# An antibody Fv against elongation factor 1-beta

The target was elongation factor 1-beta from Archaeoglobus fulgidus.

Target sequence: MGSVMMKIRVMPSDVDVDLNEVLEKIKNIQMEGVEIRDSAIQPIAFGLKAIVLMAVMPDMEGIGDRYIEEIGKIEGVESVEIEDMELL

Starting Fv, numbered sequentially along each chain: VH: QVQLVQSGAEVKKPGSSVKVSCKASGGTKGIYIDSWVRQAPGQGLEYLGWIFDVRLTPKYNEKFKGRVTITADKSTSTAYMELSSLRSEDTAVYYCARYVLYSADGDPNKNYWGQGTMVTVSS VL: DVVMTQSPLSLPVTLGQPASISCRSSQSLEDDNGENFFYWFQQRPGQSPRRLIYKASNRNSGVPDRFSGSGSGTDFTLKISRVEAEDVGVYYCMQELDAHLTFGQGTKLEIK

All structures and outcomes were computed rather than measured, with each edit's effect inferred from how a model rated the predicted interface.

## The CDR3 loops and their neighbours

The first candidate combined heavy Y99M with light L97Y and was predicted to bind about as well as the starting design, which remained the running best. An aromatic ring left CDR-H3 and another entered CDR-L3. Neither design could be placed reliably on the target, so contacts offered no explanation.

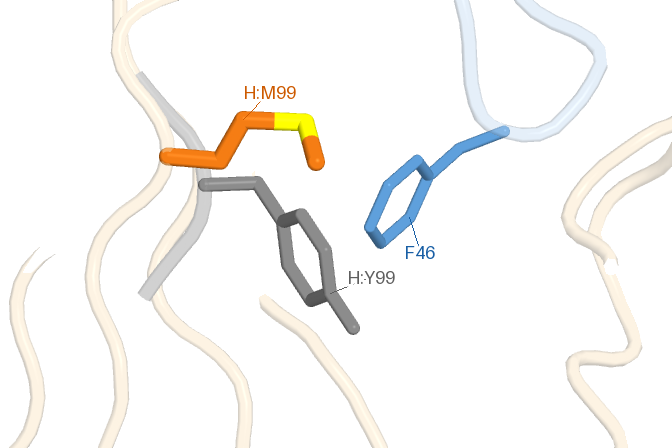
Heavy Y99M is shown with target F46, with the old side chain in gray, the new one in orange and the target in blue. In every panel, a dashed line is a polar contact in that particular model; the text counts only contacts that most of the models share.

Light N33H, in CDR-L1, scored level with the running best and was not kept. The histidine grazed target I41 and P43, a contact perhaps too marginal to matter.

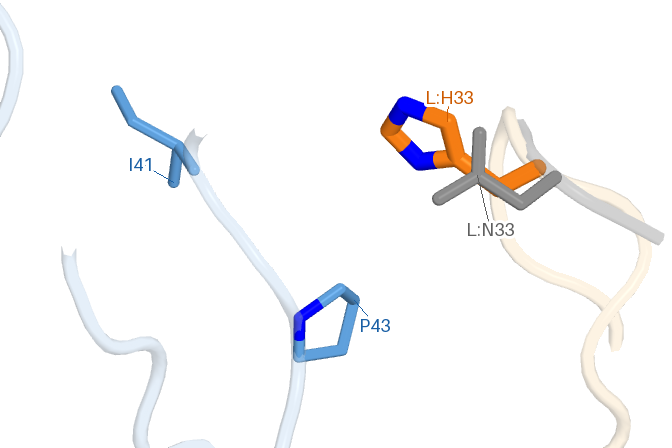
Light N33H is shown with target I41 and P43, with the old binder laid onto the new pose.

Heavy F52A, heavy Y102H and light D31V together left the Fv about as likely to bind, by the model, and were set aside. Heavy H102 lay against target E83 and light V31 against target P43, while heavy A52 found no consistent partner. Valine suits a proline's nonpolar ring, but any benefit there could not be separated from the other edits.

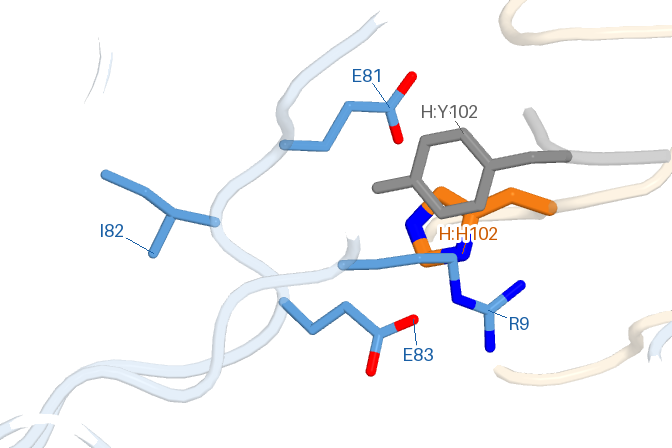
Heavy Y102H is shown with target R9, E81, I82 and E83.

The candidate carrying light E96W and light A99F was predicted to bind worse than the running best. Both edits put large aromatics into CDR-L3. The loop may have had too little room for them, although no dependable binding geometry was available to show this.

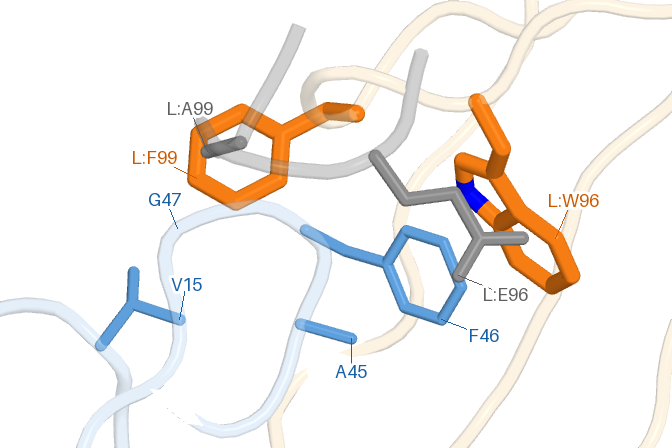
Light A99F and light E96W are shown with target V15, A45, F46 and G47.

Heavy I33F with light E96Y scored below the running best. The placement again remained uncertain. A second loss with an aromatic at light 96 cast suspicion on bulk there, but the accompanying edit could have been responsible each time.

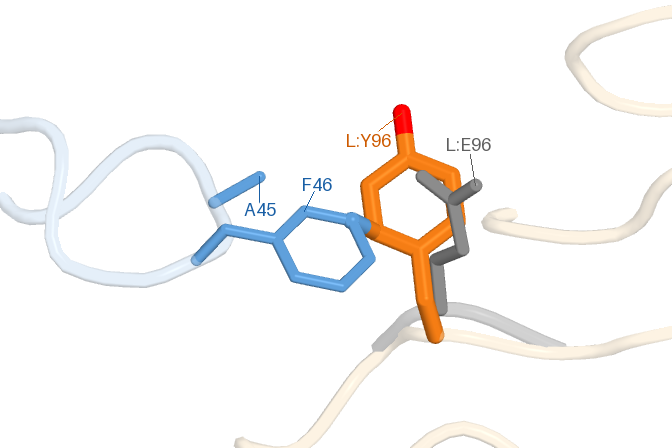
Light E96Y is shown with target A45 and F46, with the old binder superimposed on the new pose.

Pairing heavy V54P with heavy Y99K made no appreciable difference to predicted binding, and neither was retained. Proline restricts the backbone and lysine adds a positive charge, yet the Fv still had no well-defined position on the target.

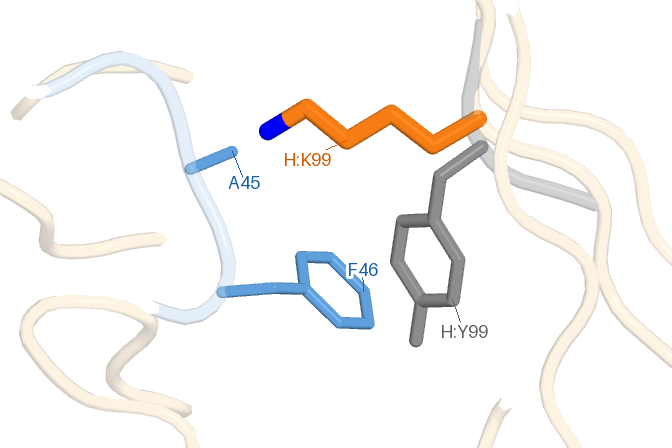
Heavy Y99K is shown with target A45 and F46.

Heavy Y99K was then combined with heavy Y102W, and the candidate scored about the same as the running best, which stayed in place. These CDR-H3 edits yielded no trustworthy contacts from which to judge either side chain.

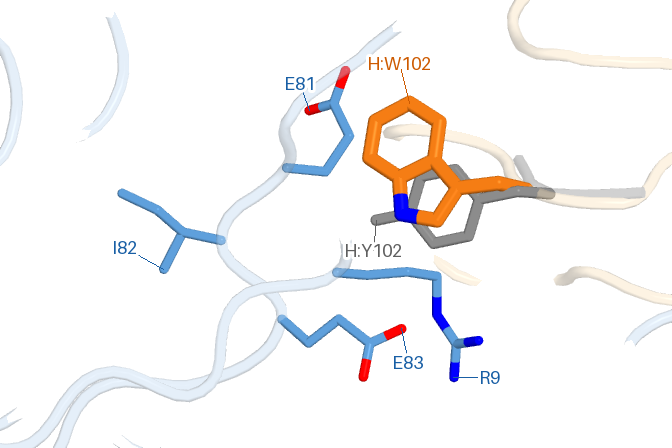
Heavy Y102W is shown with target R9, E81, I82 and E83.

## CDR-H2 and the surface around target F46 and L48

Heavy F52Y, made alone, was predicted to bind better and became the running best. Where the starting design had lacked a reliable placement, the Fv now settled with heavy Y52 against target L48. Nearby, heavy I33, heavy W50, light E96 and light L101 gathered around target F46.

The edit added only a hydroxyl group. Tyrosine keeps a ring suited to a leucine neighbour while offering a hydrogen bond, which may have helped fix the orientation. No such bond from heavy Y52 was evident in this candidate, however, so the contacts explained the gain only in part.

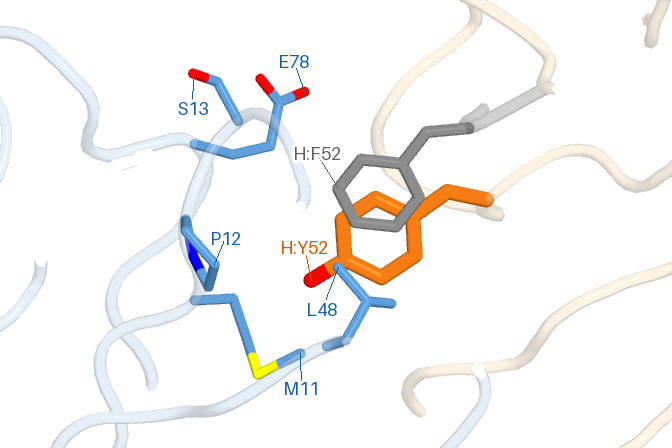
Heavy F52Y is shown with target M11, P12, S13, L48 and E78.

Adding light D31V and light D98L left the design level with the running best, and the pair was dropped. Light V31 sat more closely against target P43 than the aspartate had, whereas light 98 only skimmed target F46 and G47 with either side chain.

Elsewhere, heavy Y52 and T57 gained contact with target V15, and heavy V54 with target S13. In exchange, heavy R55 left target S13, heavy L101 left target I44 and heavy Y102 left target E83. The gains and losses appeared to cancel.

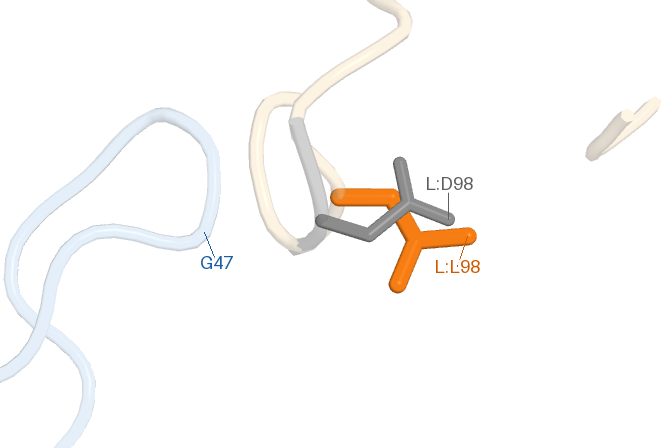
Light D98L is shown with target G47, with the old binder laid onto the new pose.

Heavy I33V, heavy W50N and light L101S made a candidate that was probably less likely to bind, by the model, and it was not adopted. All three edits shrank side chains around target F46. Heavy V33 still met that ring, but heavy N50 and light S101 hardly reached it, and the tryptophan's contacts with target V15 and L48 disappeared.

Heavy Y52 shifted from target L48 to target V15 and F46, hydrogen bonding to the latter's backbone, while heavy Y99 lost target A45. The likely lesson was that small polar residues made a poor enclosure for a phenyl ring, even when their neighbours rearranged.

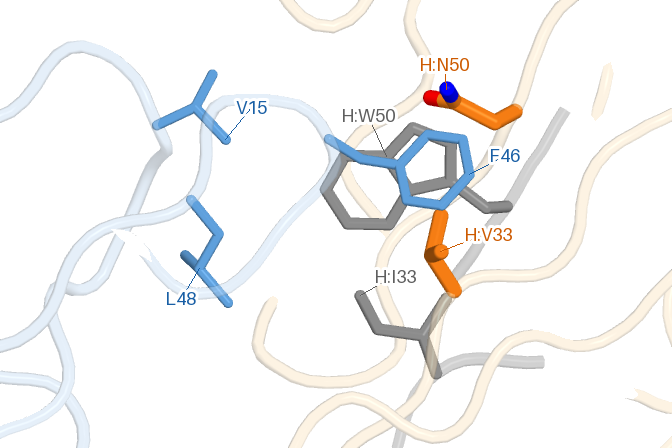
Heavy W50N and heavy I33V are shown with target V15, F46 and L48.

## The heavy chain beside target M11 and E78

With heavy I31Q and heavy R55Y, the Fv scored below the running best. Heavy I31 had rested on target M11, and heavy R55 on target S13 and E78, but the edited Fv could no longer be positioned reliably. Either the loss of a nonpolar partner for methionine or the loss of a positive charge near glutamate could have been to blame.

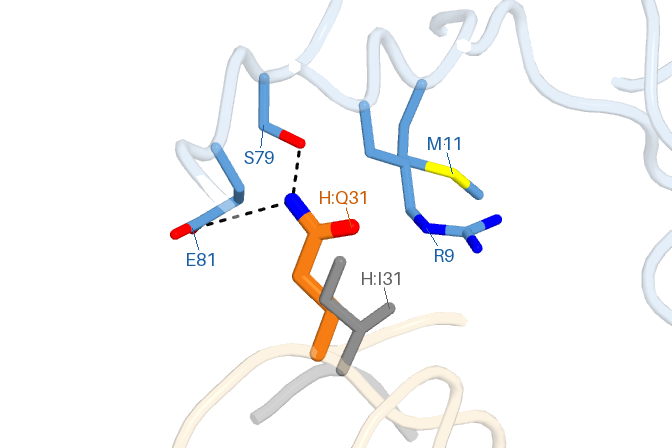
Heavy I31Q is shown with target R9, M11, S79 and E81.

The single edit heavy R55K was predicted to bind worse. Lysine preserved the charge and the contacts with target S13 and E78, and added a hydrogen bond from its backbone to target E78. Heavy I31 also reached target E81, and heavy Y52 reached target E78. These contacts did not explain the loss, though the result suggested that arginine supplied something beyond charge, perhaps through its broad, flat guanidinium group.

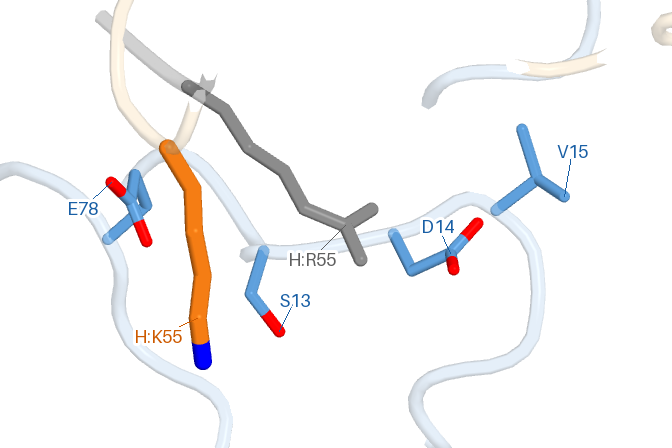
Heavy R55K is shown with target S13, D14, V15 and E78.

## CDR-L3 and the flanking heavy loops

Heavy D34L, heavy Y102W and light L97F together made binding less likely, by the model. Beforehand, heavy D34 had no stable target contact, heavy Y102 lay against target E83 and light L97 brushed target G47. Afterwards the complex had no dependable arrangement. The added bulk or the lost charge may have disturbed the loops, but no single edit could be held responsible.

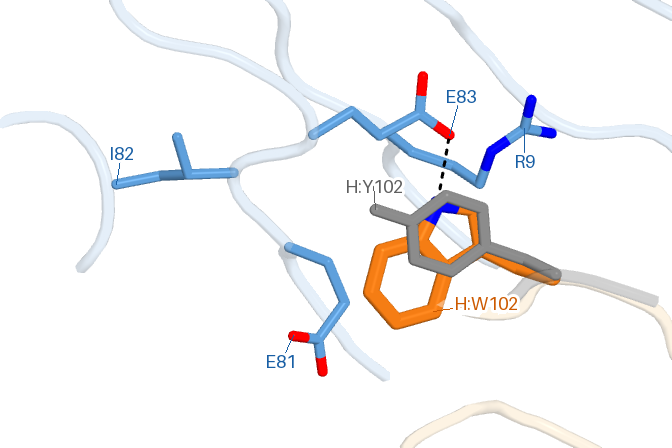
Heavy Y102W is shown alongside target R9, E81, I82 and E83.

The candidate with heavy N111D, light E96D and light D98T scored slightly above the running best and replaced it. Light D96 kept the glutamate's packing against target A45 and F46 and its hydrogen bonds to the target F46 backbone, and added a main-chain hydrogen bond with target G47. Heavy 111 still had no consistent target partner, and light 98 remained at the fringe of target F46 and G47.

Heavy K59 gained target V15, while light F37 took over from heavy L101 at target I44. The shorter acid at light 96 may have let the two backbones align better, although its contribution was not isolated.

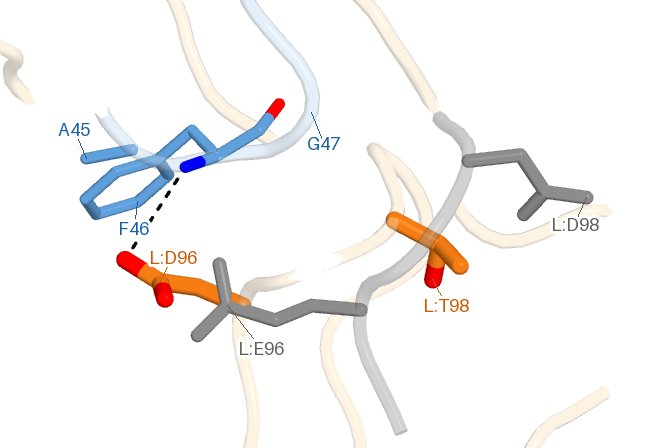
Light E96D and light D98T are shown with target A45, F46 and G47.

Heavy V54P with light A99E was predicted to bind better, and both edits were carried forward. Heavy V54 had made no lasting contact, whereas the proline lay against target S13 and E78. Light 99 only grazed target F46 and G47 before and after.

The contacts pointed to the proline, which may also have stiffened CDR-H2, but an effect of the added charge could not be excluded. Heavy V54P had earlier brought no gain alongside heavy Y99K, so any benefit seemed to depend on its surroundings.

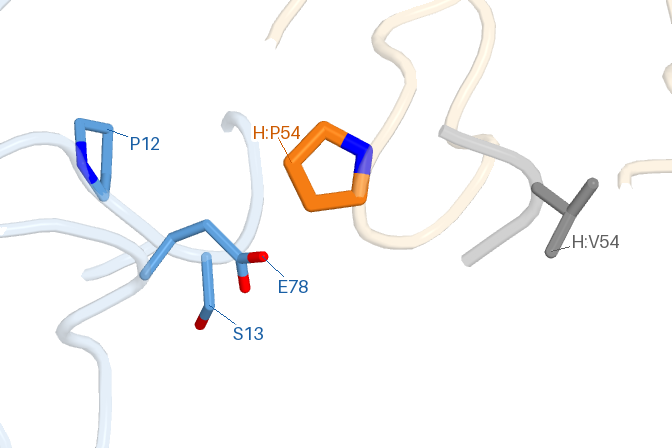
Heavy V54P is shown with target P12, S13 and E78, with the old binder superimposed on the new pose.

Heavy Y102W and light D96L together scored above the running best and were kept. Heavy Y102 had by then been touching target E81, and the larger tryptophan spanned target R9, M11 and E81, whose long side chains offer a good surface for an indole ring. Its earlier appearances, with other partners, had accompanied a tie and a loss.

Light L96 gave up contact with target A45, the bond with target G47 and the side-chain bond to target F46. It retained packing and a main-chain bond with target F46, now presenting a nonpolar side chain to the ring. Light L97 took over the backbone bond with target G47, and heavy I33 reached target L48, while heavy P54 lost target S13 and light K55 lost its bond to the target I44 backbone. Better nonpolar packing plausibly outweighed these losses, though the credit could not be divided between the edits.

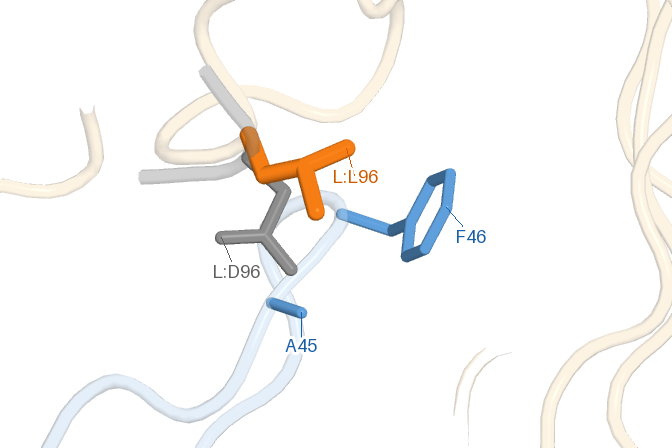
Light D96L is shown with target A45 and F46.

## The interface as a whole

The overall best design carried heavy F52Y, V54P, Y102W and N111D, with light E96L, D98T and A99E. It was predicted to bind far better than the start, although its modelled interface was only moderately confident.

Final sequence: VH: QVQLVQSGAEVKKPGSSVKVSCKASGGTKGIYIDSWVRQAPGQGLEYLGWIYDPRLTPKYNEKFKGRVTITADKSTSTAYMELSSLRSEDTAVYYCARYVLWSADGDPNKDYWGQGTMVTVSS VL: DVVMTQSPLSLPVTLGQPASISCRSSQSLEDDNGENFFYWFQQRPGQSPRRLIYKASNRNSGVPDRFSGSGSGTDFTLKISRVEAEDVGVYYCMQLLTEHLTFGQGTKLEIK

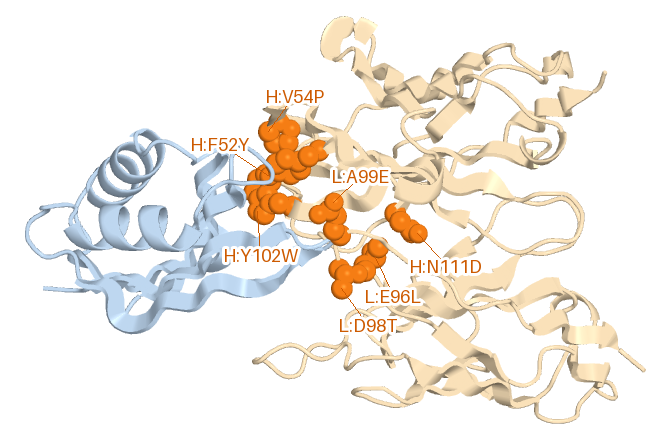
The whole final complex is shown with the target in pale blue, the binder in pale orange and the side chains that differ from the start as orange spheres.

The predictions favored a largely aromatic and aliphatic enclosure for target F46, formed by heavy I33, S35, W50 and Y99 with light L96 and L101. CDR-L3 also paired its backbone with target F46 and G47, while light D31, F37 and L97 covered target P43. At light 96, aspartate and leucine appeared in improved candidates, and large aromatics only in poorer ones.

The clearest preference was for tyrosine at heavy 52, the only gain traced to a single edit. In the final model it lay against target D14, V15 and L48 and hydrogen bonded to the target P12 backbone. Around it, the favored design placed heavy P54 against target E78, heavy R55 and a hydrogen-bonding heavy T57 at target D14, and heavy K59 against target V15. On the target's strands, it set nonpolar heavy I31 on target M11 and the broad ring of heavy W102 across target R9, M11 and E81.

The predictions argued against replacing heavy R55, even with lysine. Less certainly, because those edits came in groups, they also disfavored a polar residue at heavy 31, added aromatic bulk in CDR-L3, and small polar replacements for heavy W50 and light L101 around target F46.